Engineer: The target is an archaeal PqqD family protein, or possibly one domain of it: MGVPMKFKTPVSKKLEMLIPKRLDVKWEKENGVVVVTFKKNFNRFEKFLHKILKGPENIRLRMDKQGTDIWELCDGKHSVKDICEAMNAKYREEMEPVPEKVSGFLQILLQRQLIRLERKNEKEN

The starting binder is a nanobody of 112 residues: EVQLVESGGGLVQAGGSLRLSCVASGITSDMLAPAWYRQPPGNERDWVATILDDLPNYADSVKGRFTVSRDNAKNTLYLQMNSLEPEDTATYYCWDFENVIWGQGTLVTVSS

Structure prediction before any mutation:
């Protein structure tokens, strides 16, 4: 392989078929990092406590520099493989093992329902 | 329609093992990023493990003890749970991020 950037952990070809895309959530950059703001999902008991205790309605999720870069690439135009390549290029050894760290961060975003995954070039049905 | 059905839960003593299964039906392609979550009694659902493509990832509390895997031919997601602790007591749910759907859950109780 004549690839100028080498992954120690192989990146699966299937990762080029997975396209993360940010859902419609409010976010902005503050001092170079992404902050996502979304409403806390309250059950009926939590809504009762929130009304009484006057807690905040919104949760602010602040990312670090690496997370910010991944988040910005979750634009529906870059595959997971593309994101891995970009992160490897920018961070080198600091990001090893690249596919596990990118995948892990994307899984956090998925579990918080901040992104969805789309398939690249899906068949017509 | 898409359905996820978990099975394999039960009562087990601390230190024991269980293997959970989640069978997907009504899907037109492999589950994209299936995951296991759990809901301990009286608490919110917590993420346990996800497999993105063939790359597993785990919550810190289960690393080294749990193994997520899948069999695409059977549209089945597995969770092998070893060295179980009472804190692992929860209803375990299967989740598919592409279809945004949960299973009905399977109860795991770990006794001292």
């Amino acid at each position: 392989m004549g690839v100028p950037m080498k992954f120690k952990t192989p990146v699966s070809k299937k990762l080029e078929m997975l396209i993360p895309k940010r859902l419609d959530v409010k976010w902005e950059k503050e001092n170079g990092v992404v902050v996502v703001t979304f409403k806390k999902n309250f059950n009926r008991f939590e809504k009762f406590l929130h009304k009484i205790l006057k807690g905040p309605e919104n949760i602010r999720l602040r990312m670090d520099k690496q997370g910010t870069d991944i988040w910005e690439l979750c634009d529906g135009k870059h595959s997971v493989k593309d994101i891995c390549e970009a992160m490897n290029a920018k961070y080198r050894e600091e990001m090893e093992p690249v596919p596990e760290k990118v995948s892990g961060f994307l899984q956090i975003l998925l579990q918080r329902q901040l992104i969805r995954l789309e398939r690249k070039n899906e068949k017509e049905n | 329609e898409v359905q996820l059905v978990e099975s394999g839960g039960g009562l087990v003593q601390a230190g024991g093992s269980l293997r959970l299964s989640c069978v997907a039906s009504g899907i037109t392609s492999d589950m994209l990023a299936p995951a296991w979550y759990r809901q301990p009694p009286g608490n919110e659902r917590d993420w346990v493990a996800t497999i993105l493509d063939d790359l597993p990832n785990y919550a810190d509390s289960v690393k080294g003890r749990f193994t997520v895997s899948r069999d695409n031919a059977k549209n089945t997601l597995y969770l092998q749970m070893n060295s179980l602790e009472p804190e692992d007591t929860a209803t375990y749910y299967c989740w598919d991020f592409e279809n945004v759907i949960w299973g009905q859950g399977t109860l795991v109780t770990v006794s001292s």

How does it sit on the target?

Analyst: It has no reliably predicted position. All structures and binding outcomes here are computational estimates, and none has been measured. Numbering runs sequentially along each chain, without an antibody scheme.

Engineer: Take the binder's Leu52 to Lys, in CDR2, with no known contacts. If that were the only difference, would predicted binding remain the same?

Analyst: No, it would decrease. The mutant also lacks a dependable pose, so contacts offer no explanation.

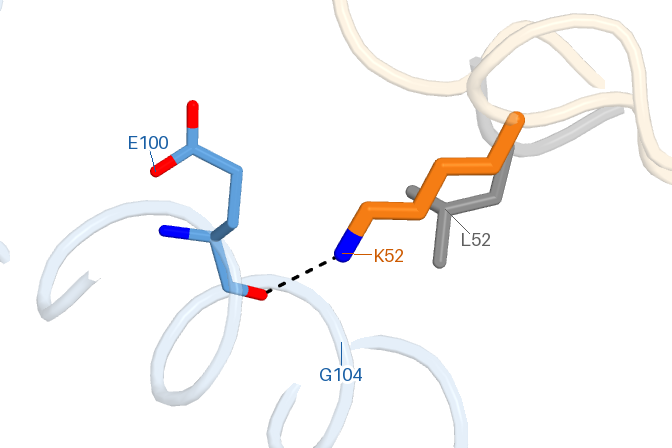
Leu52 to Lys near target Glu100 and Gly104, with the old binder overlaid on the new pose, the old side chain gray, the new orange and target residues blue. Only one of the repeated predictions is pictured each time, with dashes for its possible hydrogen bonds; only those that persist from model to model count as bonds in the text.

Engineer: I'd welcome your opinion on whether Leu52 to Asn and Leu55 to His in CDR2, plus Phe97 to Lys in CDR3, push affinity up or down. None has established contacts.

Analyst: Down, by prediction. Three hydrophobic side chains become polar, but the placement stays uncertain and none can be singled out.

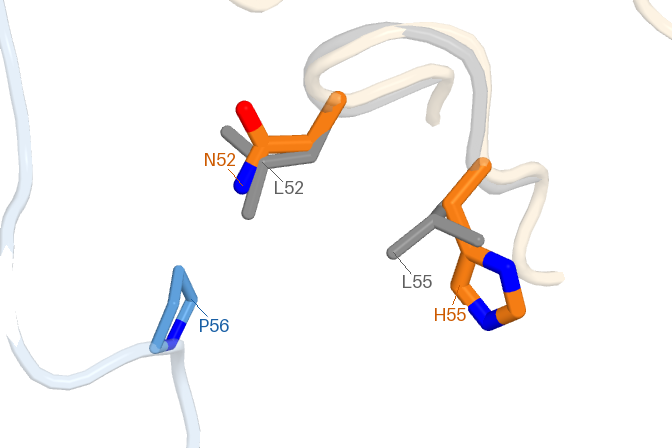
Leu52 to Asn and Leu55 to His near target Pro56, with the old binder overlaid on the new pose.

Engineer: Does Phe97 to Leu alone leave binding intact?

Analyst: No, it impairs predicted binding. With no trustworthy pose before or after, the cause is unclear. The starting design remains the running best.

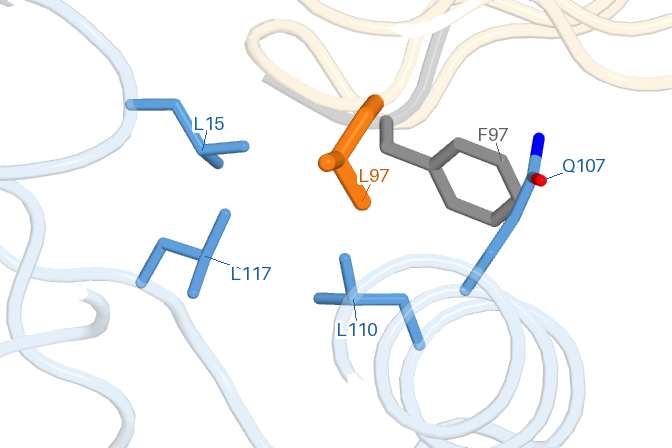
Phe97 to Leu near target Leu15, Gln107, Leu110 and Leu117, with the old binder overlaid on the new pose.

Engineer: With Asp30 to Tyr, at a CDR1 position with no known partner, would binding remain the same?

Analyst: No, it is predicted to increase greatly, making this the running best. A confident pose appears, with Tyr30 making a backbone hydrogen bond to target Arg119. That bond doesn't explain why tyrosine helps.

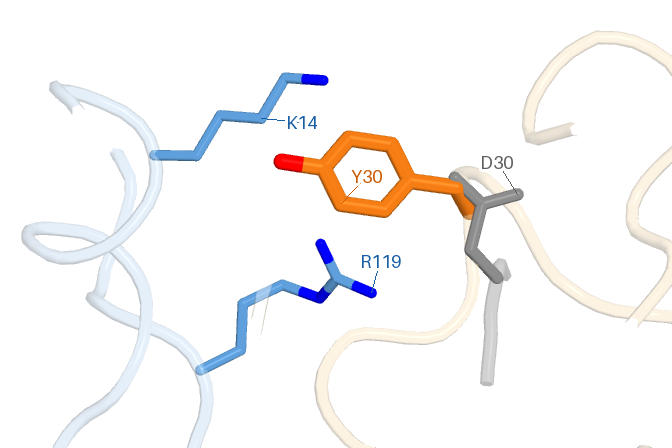
Asp30 to Tyr beside target Lys14 and Arg119.

Engineer: In CDR3, Glu98 now lies against target Arg119 and forms a salt bridge with it. Does Glu98 to Ile push affinity up or down?

Analyst: Far down, in the model, and the pose becomes uncertain. Isoleucine cannot pair with a charge, and this particular design may depend on that bridge.

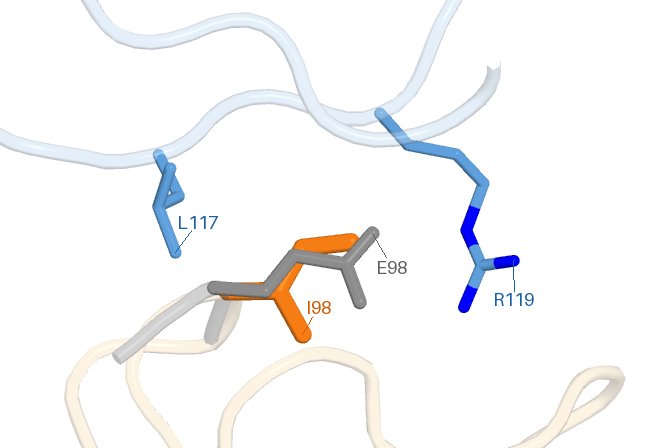
Glu98 to Ile near target Leu117 and Arg119, with the mutant overlaid on the earlier pose.

Engineer: Leu32 in CDR1 rests on target Leu18 and Arg119. Does Leu32 to Glu leave binding intact?

Analyst: No, predicted binding suffers badly, and no reliable pose remains. Lost packing against Leu18 may matter in this setting, though that is only an inference.

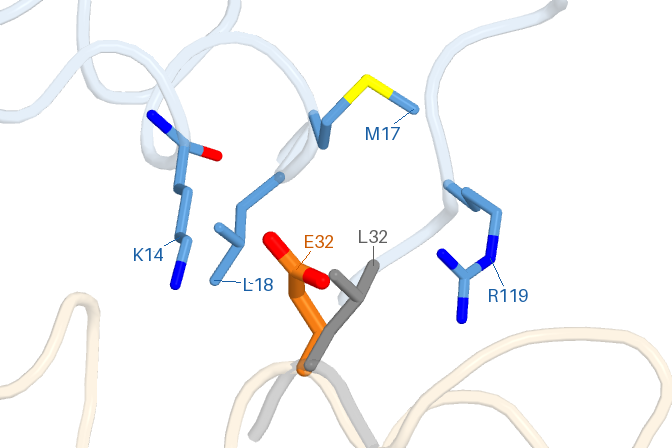
Leu32 to Glu near target Lys14, Met17, Leu18 and Arg119, with the mutant overlaid on the earlier pose.

Engineer: Tyr30 has that backbone bond to target Arg119. Would binding remain the same with Tyr30 to Leu?

Analyst: No, it is expected to fall sharply, and the binder loses its defined position. Leucine has the same backbone, so the side chain seems to matter in a way the contacts don't reveal.

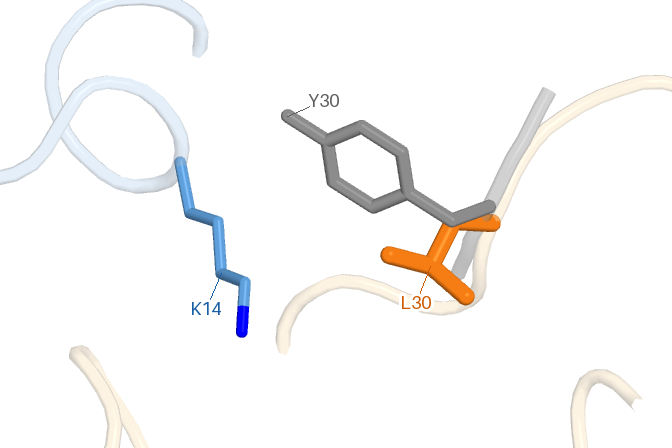
Tyr30 to Leu beside target Lys14.

Engineer: Now combine Tyr30 to Asp, Phe97 to Tyr and Glu98 to Ile. Binder residues 30 and 98 engage target Arg119, and Phe97 leans on target Leu110. Up or down?

Analyst: Up, by prediction, and all three carry forward in the running best. Asp30 keeps the backbone bond and adds a salt bridge to target Lys14. Tyr97 hydrogen-bonds to target Gln107 and packs against Leu110 and Leu117, while Ile98 settles on target Leu18, Leu117 and Glu118. Binder Ser29 also gains a hydrogen bond to Arg119, and binder Leu55 meets target Glu100.

Ile98 hurt on its own, so context matters. The new polar bonds may hold it where its hydrophobic side chain is useful, but no single mutation can take the credit.

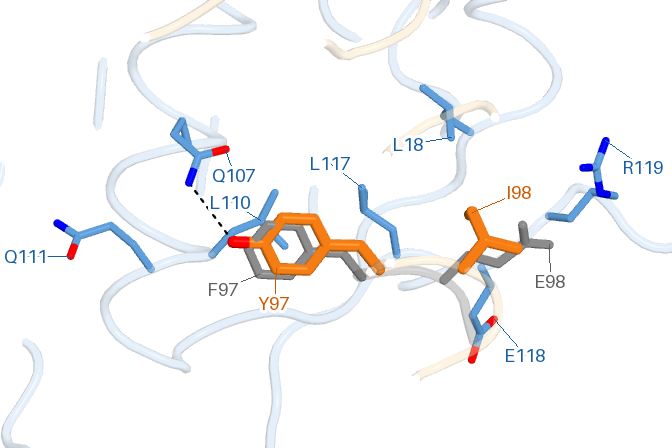
Glu98 to Ile and Phe97 to Tyr among target Leu18, Gln107, Leu110, Leu117, Glu118 and Arg119.

Engineer: Does Leu32 to Asp, at the residue resting on target Leu18 and Arg119, leave binding intact?

Analyst: Yes, essentially untouched in the prediction, so Leu32 stays. Asp32 forms a salt bridge with Arg119 and the pose shifts. Binder Tyr37 hydrogen-bonds to the backbone of target Leu110 and Gln111 and touches Gln113, while binder Trp47 and Thr50 lose target Gln107. Gains may offset losses. Glutamate fared much worse here, but both the side chain length and the surrounding design differed.

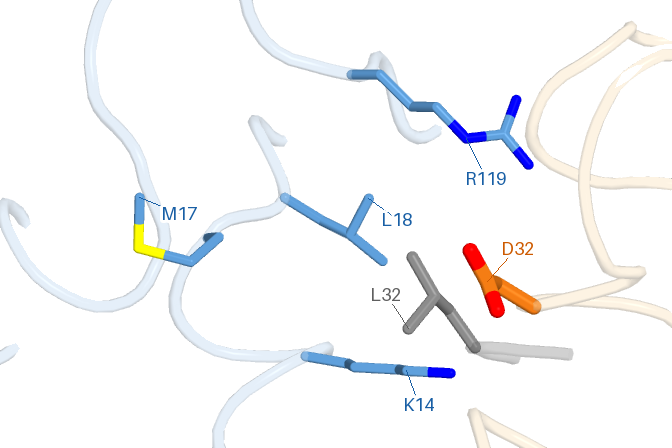
Leu32 to Asp near target Lys14, Met17, Leu18 and Arg119.

Engineer: The binder's Val100, in CDR3, has no consistent target contact. Would binding remain the same with Val100 to Arg?

Analyst: No, predicted binding would increase, and this becomes the running best. Arg100 sits near target Arg116, where like charges should repel, so the contacts don't account for the gain.

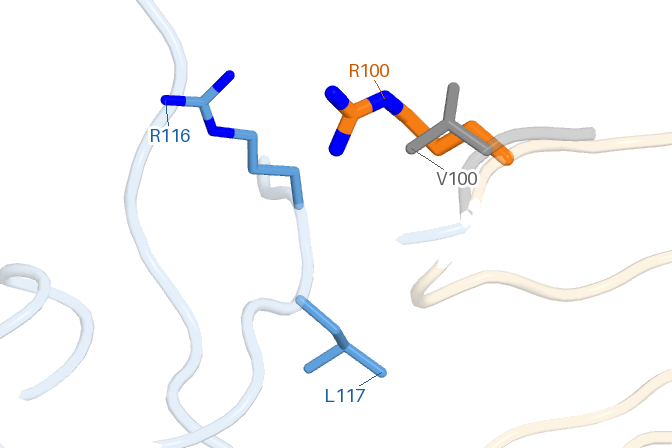
Val100 to Arg near target Arg116 and Leu117.

Engineer: Tyr97 hydrogen-bonds to target Gln107 and presses on Leu110. Does Tyr97 to Leu push affinity up or down?

Analyst: Steeply down, as modelled, with no dependable pose. Leucine lacks both ring and hydroxyl. It also did worse than phenylalanine earlier, which suggests the ring itself is valuable.

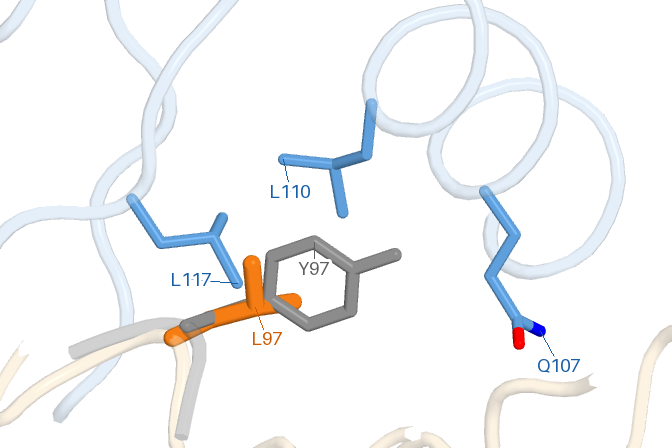
Tyr97 to Leu near target Gln107, Leu110 and Leu117.

Engineer: Asp54 in CDR2 only grazes target Ser12. Does Asp54 to Asn leave binding intact?

Analyst: Yes, computed binding is about the same, and Asp54 stays. Asparagine brushes Ser12 just as lightly, so the charge probably contributes little.

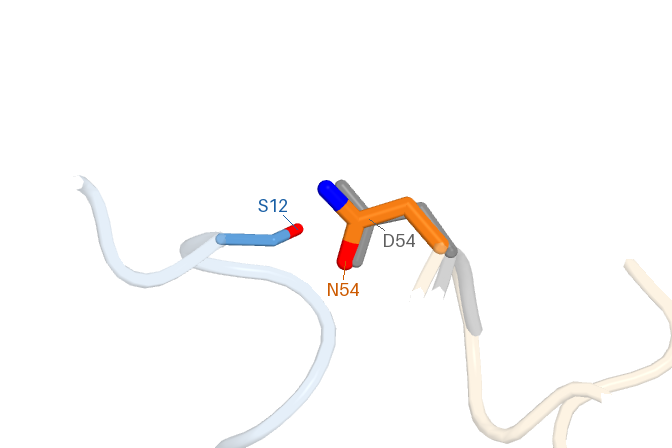
Asp54 to Asn beside target Ser12.

Engineer: Consider Asp53 to Phe, Asp54 to Lys and Leu55 to Val. In CDR2, Asp53 hydrogen-bonds to target Ser12 and lies against Lys14 and Leu15, Asp54 skims Ser12, and Leu55 covers target Leu15, Pro99 and Ser103. Would binding remain the same?

Analyst: No, it is predicted to decrease greatly. Phe53 packs against target Lys14, Leu15, Leu18 and Val80, and Lys54 has no stable partner. Val55 touches target Glu100 and makes a backbone hydrogen bond to Gln107, which binder Leu52 also reaches. But the pose moves, and binder Ser29 and Asp30 lose their bonds to Arg119 and Lys14. The new packing seemingly cannot repay those losses, though the blame can't be divided.

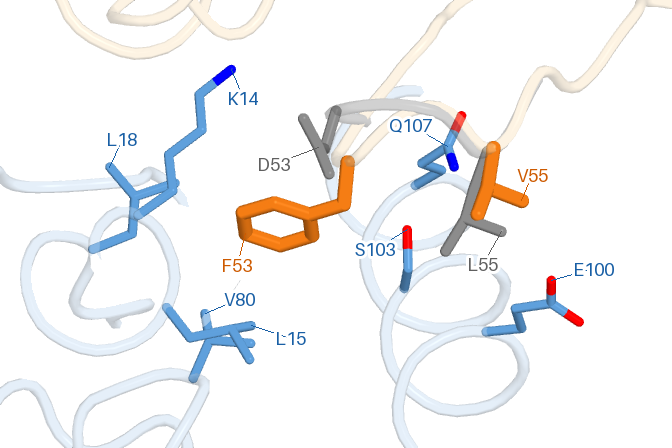
Asp53 to Phe and Leu55 to Val near target Lys14, Leu15, Leu18, Val80, Glu100 and Gln107, with the old binder overlaid on the new pose.

Engineer: What about Ser29 to Thr, Leu32 to Phe and Ile98 to Trp? On the target, Ser29 hydrogen-bonds to Arg119, Leu32 contacts Met17, Leu18 and Arg119, and Ile98 contacts Leu18, Leu117 and Glu118. Up or down?

Analyst: Far down, by prediction, leaving the placement unresolved. All three grow, so crowding around Leu18 and Arg119 is plausible, but none is isolated.

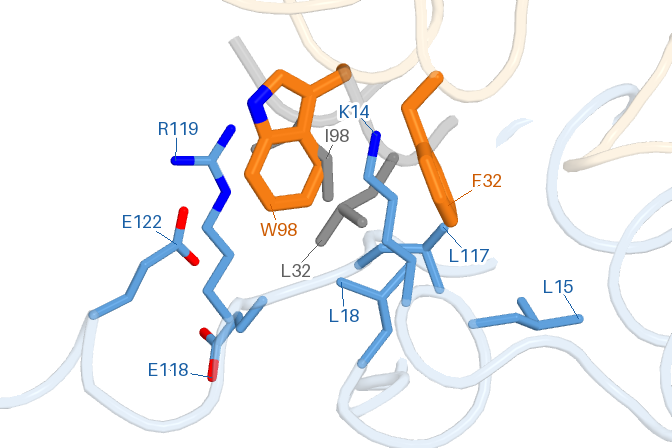
Ile98 to Trp and Leu32 to Phe near target Lys14, Leu18, Leu117, Glu118 and Arg119.

Engineer: Thr50 in CDR2 packs against and hydrogen-bonds to target Gln107, Asp54 grazes Ser12, and Arg100 neighbors Arg116. Do Thr50 to Val, Asp54 to Pro and Arg100 to Glu leave binding intact?

Analyst: No, they severely impair predicted binding. Val50 keeps the packing without the hydrogen bond, Pro54 meets target Pro99 and Glu100, and the binder's Glu100 forms a salt bridge with Arg116. The pose shifts: binder Leu52 gains Gln107 and Asp53 gains a backbone bond to Ser103, but Asp30 loses its backbone bond to Arg119, Leu32 leaves Met17, and Trp47 leaves Gln107. Any of the three could be responsible, and the attractive charge pair does not rescue the mutant.

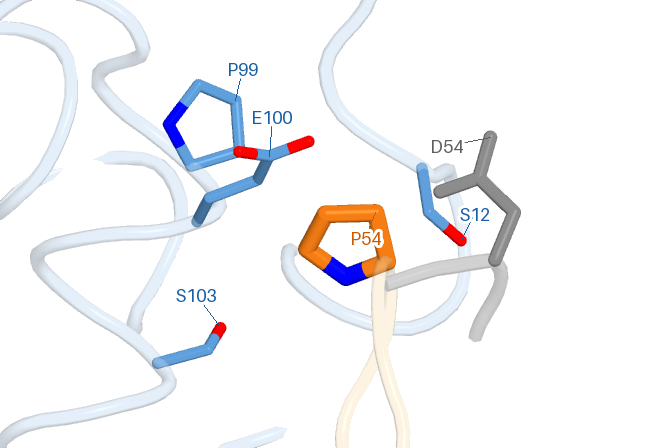
Asp54 to Pro near target Ser12, Pro99, Glu100 and Ser103.

Engineer: Pro34 in CDR1 makes no lasting target contact. Would binding remain the same with Pro34 to Ala?

Analyst: Yes, about the same by prediction, so Pro34 stays. Alanine makes no lasting contact either. Binder Ser29 and Asp30 lose their hydrogen bonds to target Arg119, and Asp30 moves its salt bridge from Lys14 to Arg119. Binder Leu32 and Ala33 gain packing on target Lys14 and Leu18 respectively, perhaps balancing the losses.

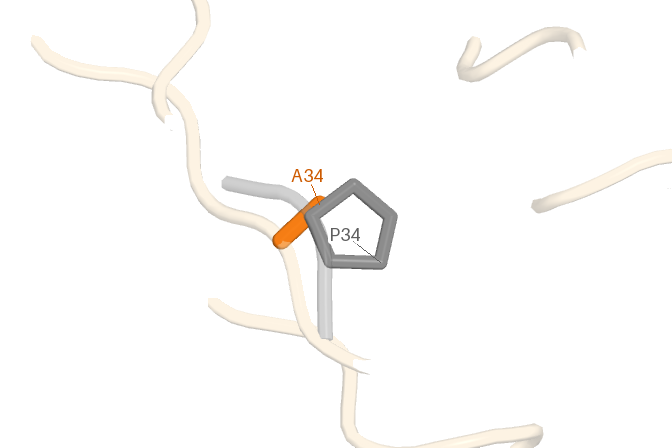
Pro34 to Ala, with no target residue close enough to draw.

Engineer: Which design is best overall?

Analyst: The one that differs from the start by Phe97 to Tyr, Glu98 to Ile and Val100 to Arg. It has a confident modelled interface and far better predicted binding: EVQLVESGGGLVQAGGSLRLSCVASGITSDMLAPAWYRQPPGNERDWVATILDDLPNYADSVKGRFTVSRDNAKNTLYLQMNSLEPEDTATYYCWDYINRIWGQGTLVTVSS

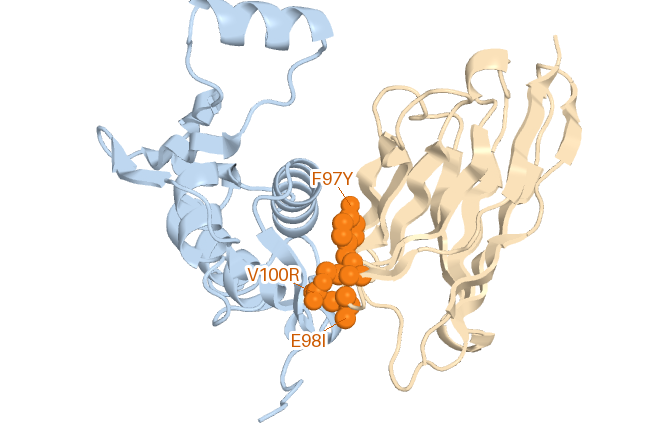
The final complex, with the target pale blue, the binder pale orange and side chains that differ from the start as orange spheres.

Engineer: What does this target want from a binder?

Analyst: The predictions favor hydrophobic packing bordered by polar bonds. In CDR3, they favor an aromatic at 97, with tyrosine reaching target Leu110 and Gln107, and alongside it isoleucine at 98 against target Leu18 and Leu117. Arginine at 100 helps for unclear reasons. In CDR1, small polar Ser29 and acidic Asp30 engage target Arg119 and Lys14, while Leu32 covers Met17 and Leu18.

In CDR2, Asp53 bonds to target Ser12, and Leu52 and Leu55 pack around target Ser103. Binder Thr50, Asn57 and framework Trp47 gather on target Gln107. Asn54, Ala34 and Asp32 each appear tolerated.

The predictions disfavor leucine at 97 and, in the designs where they were tried, leucine at 30, glutamate at 32 and lysine at 52. They also discourage enlarging 29, 32 and 98 together, and remodelling CDR2 in ways that pull CDR1 from its hydrogen bonds with target Arg119.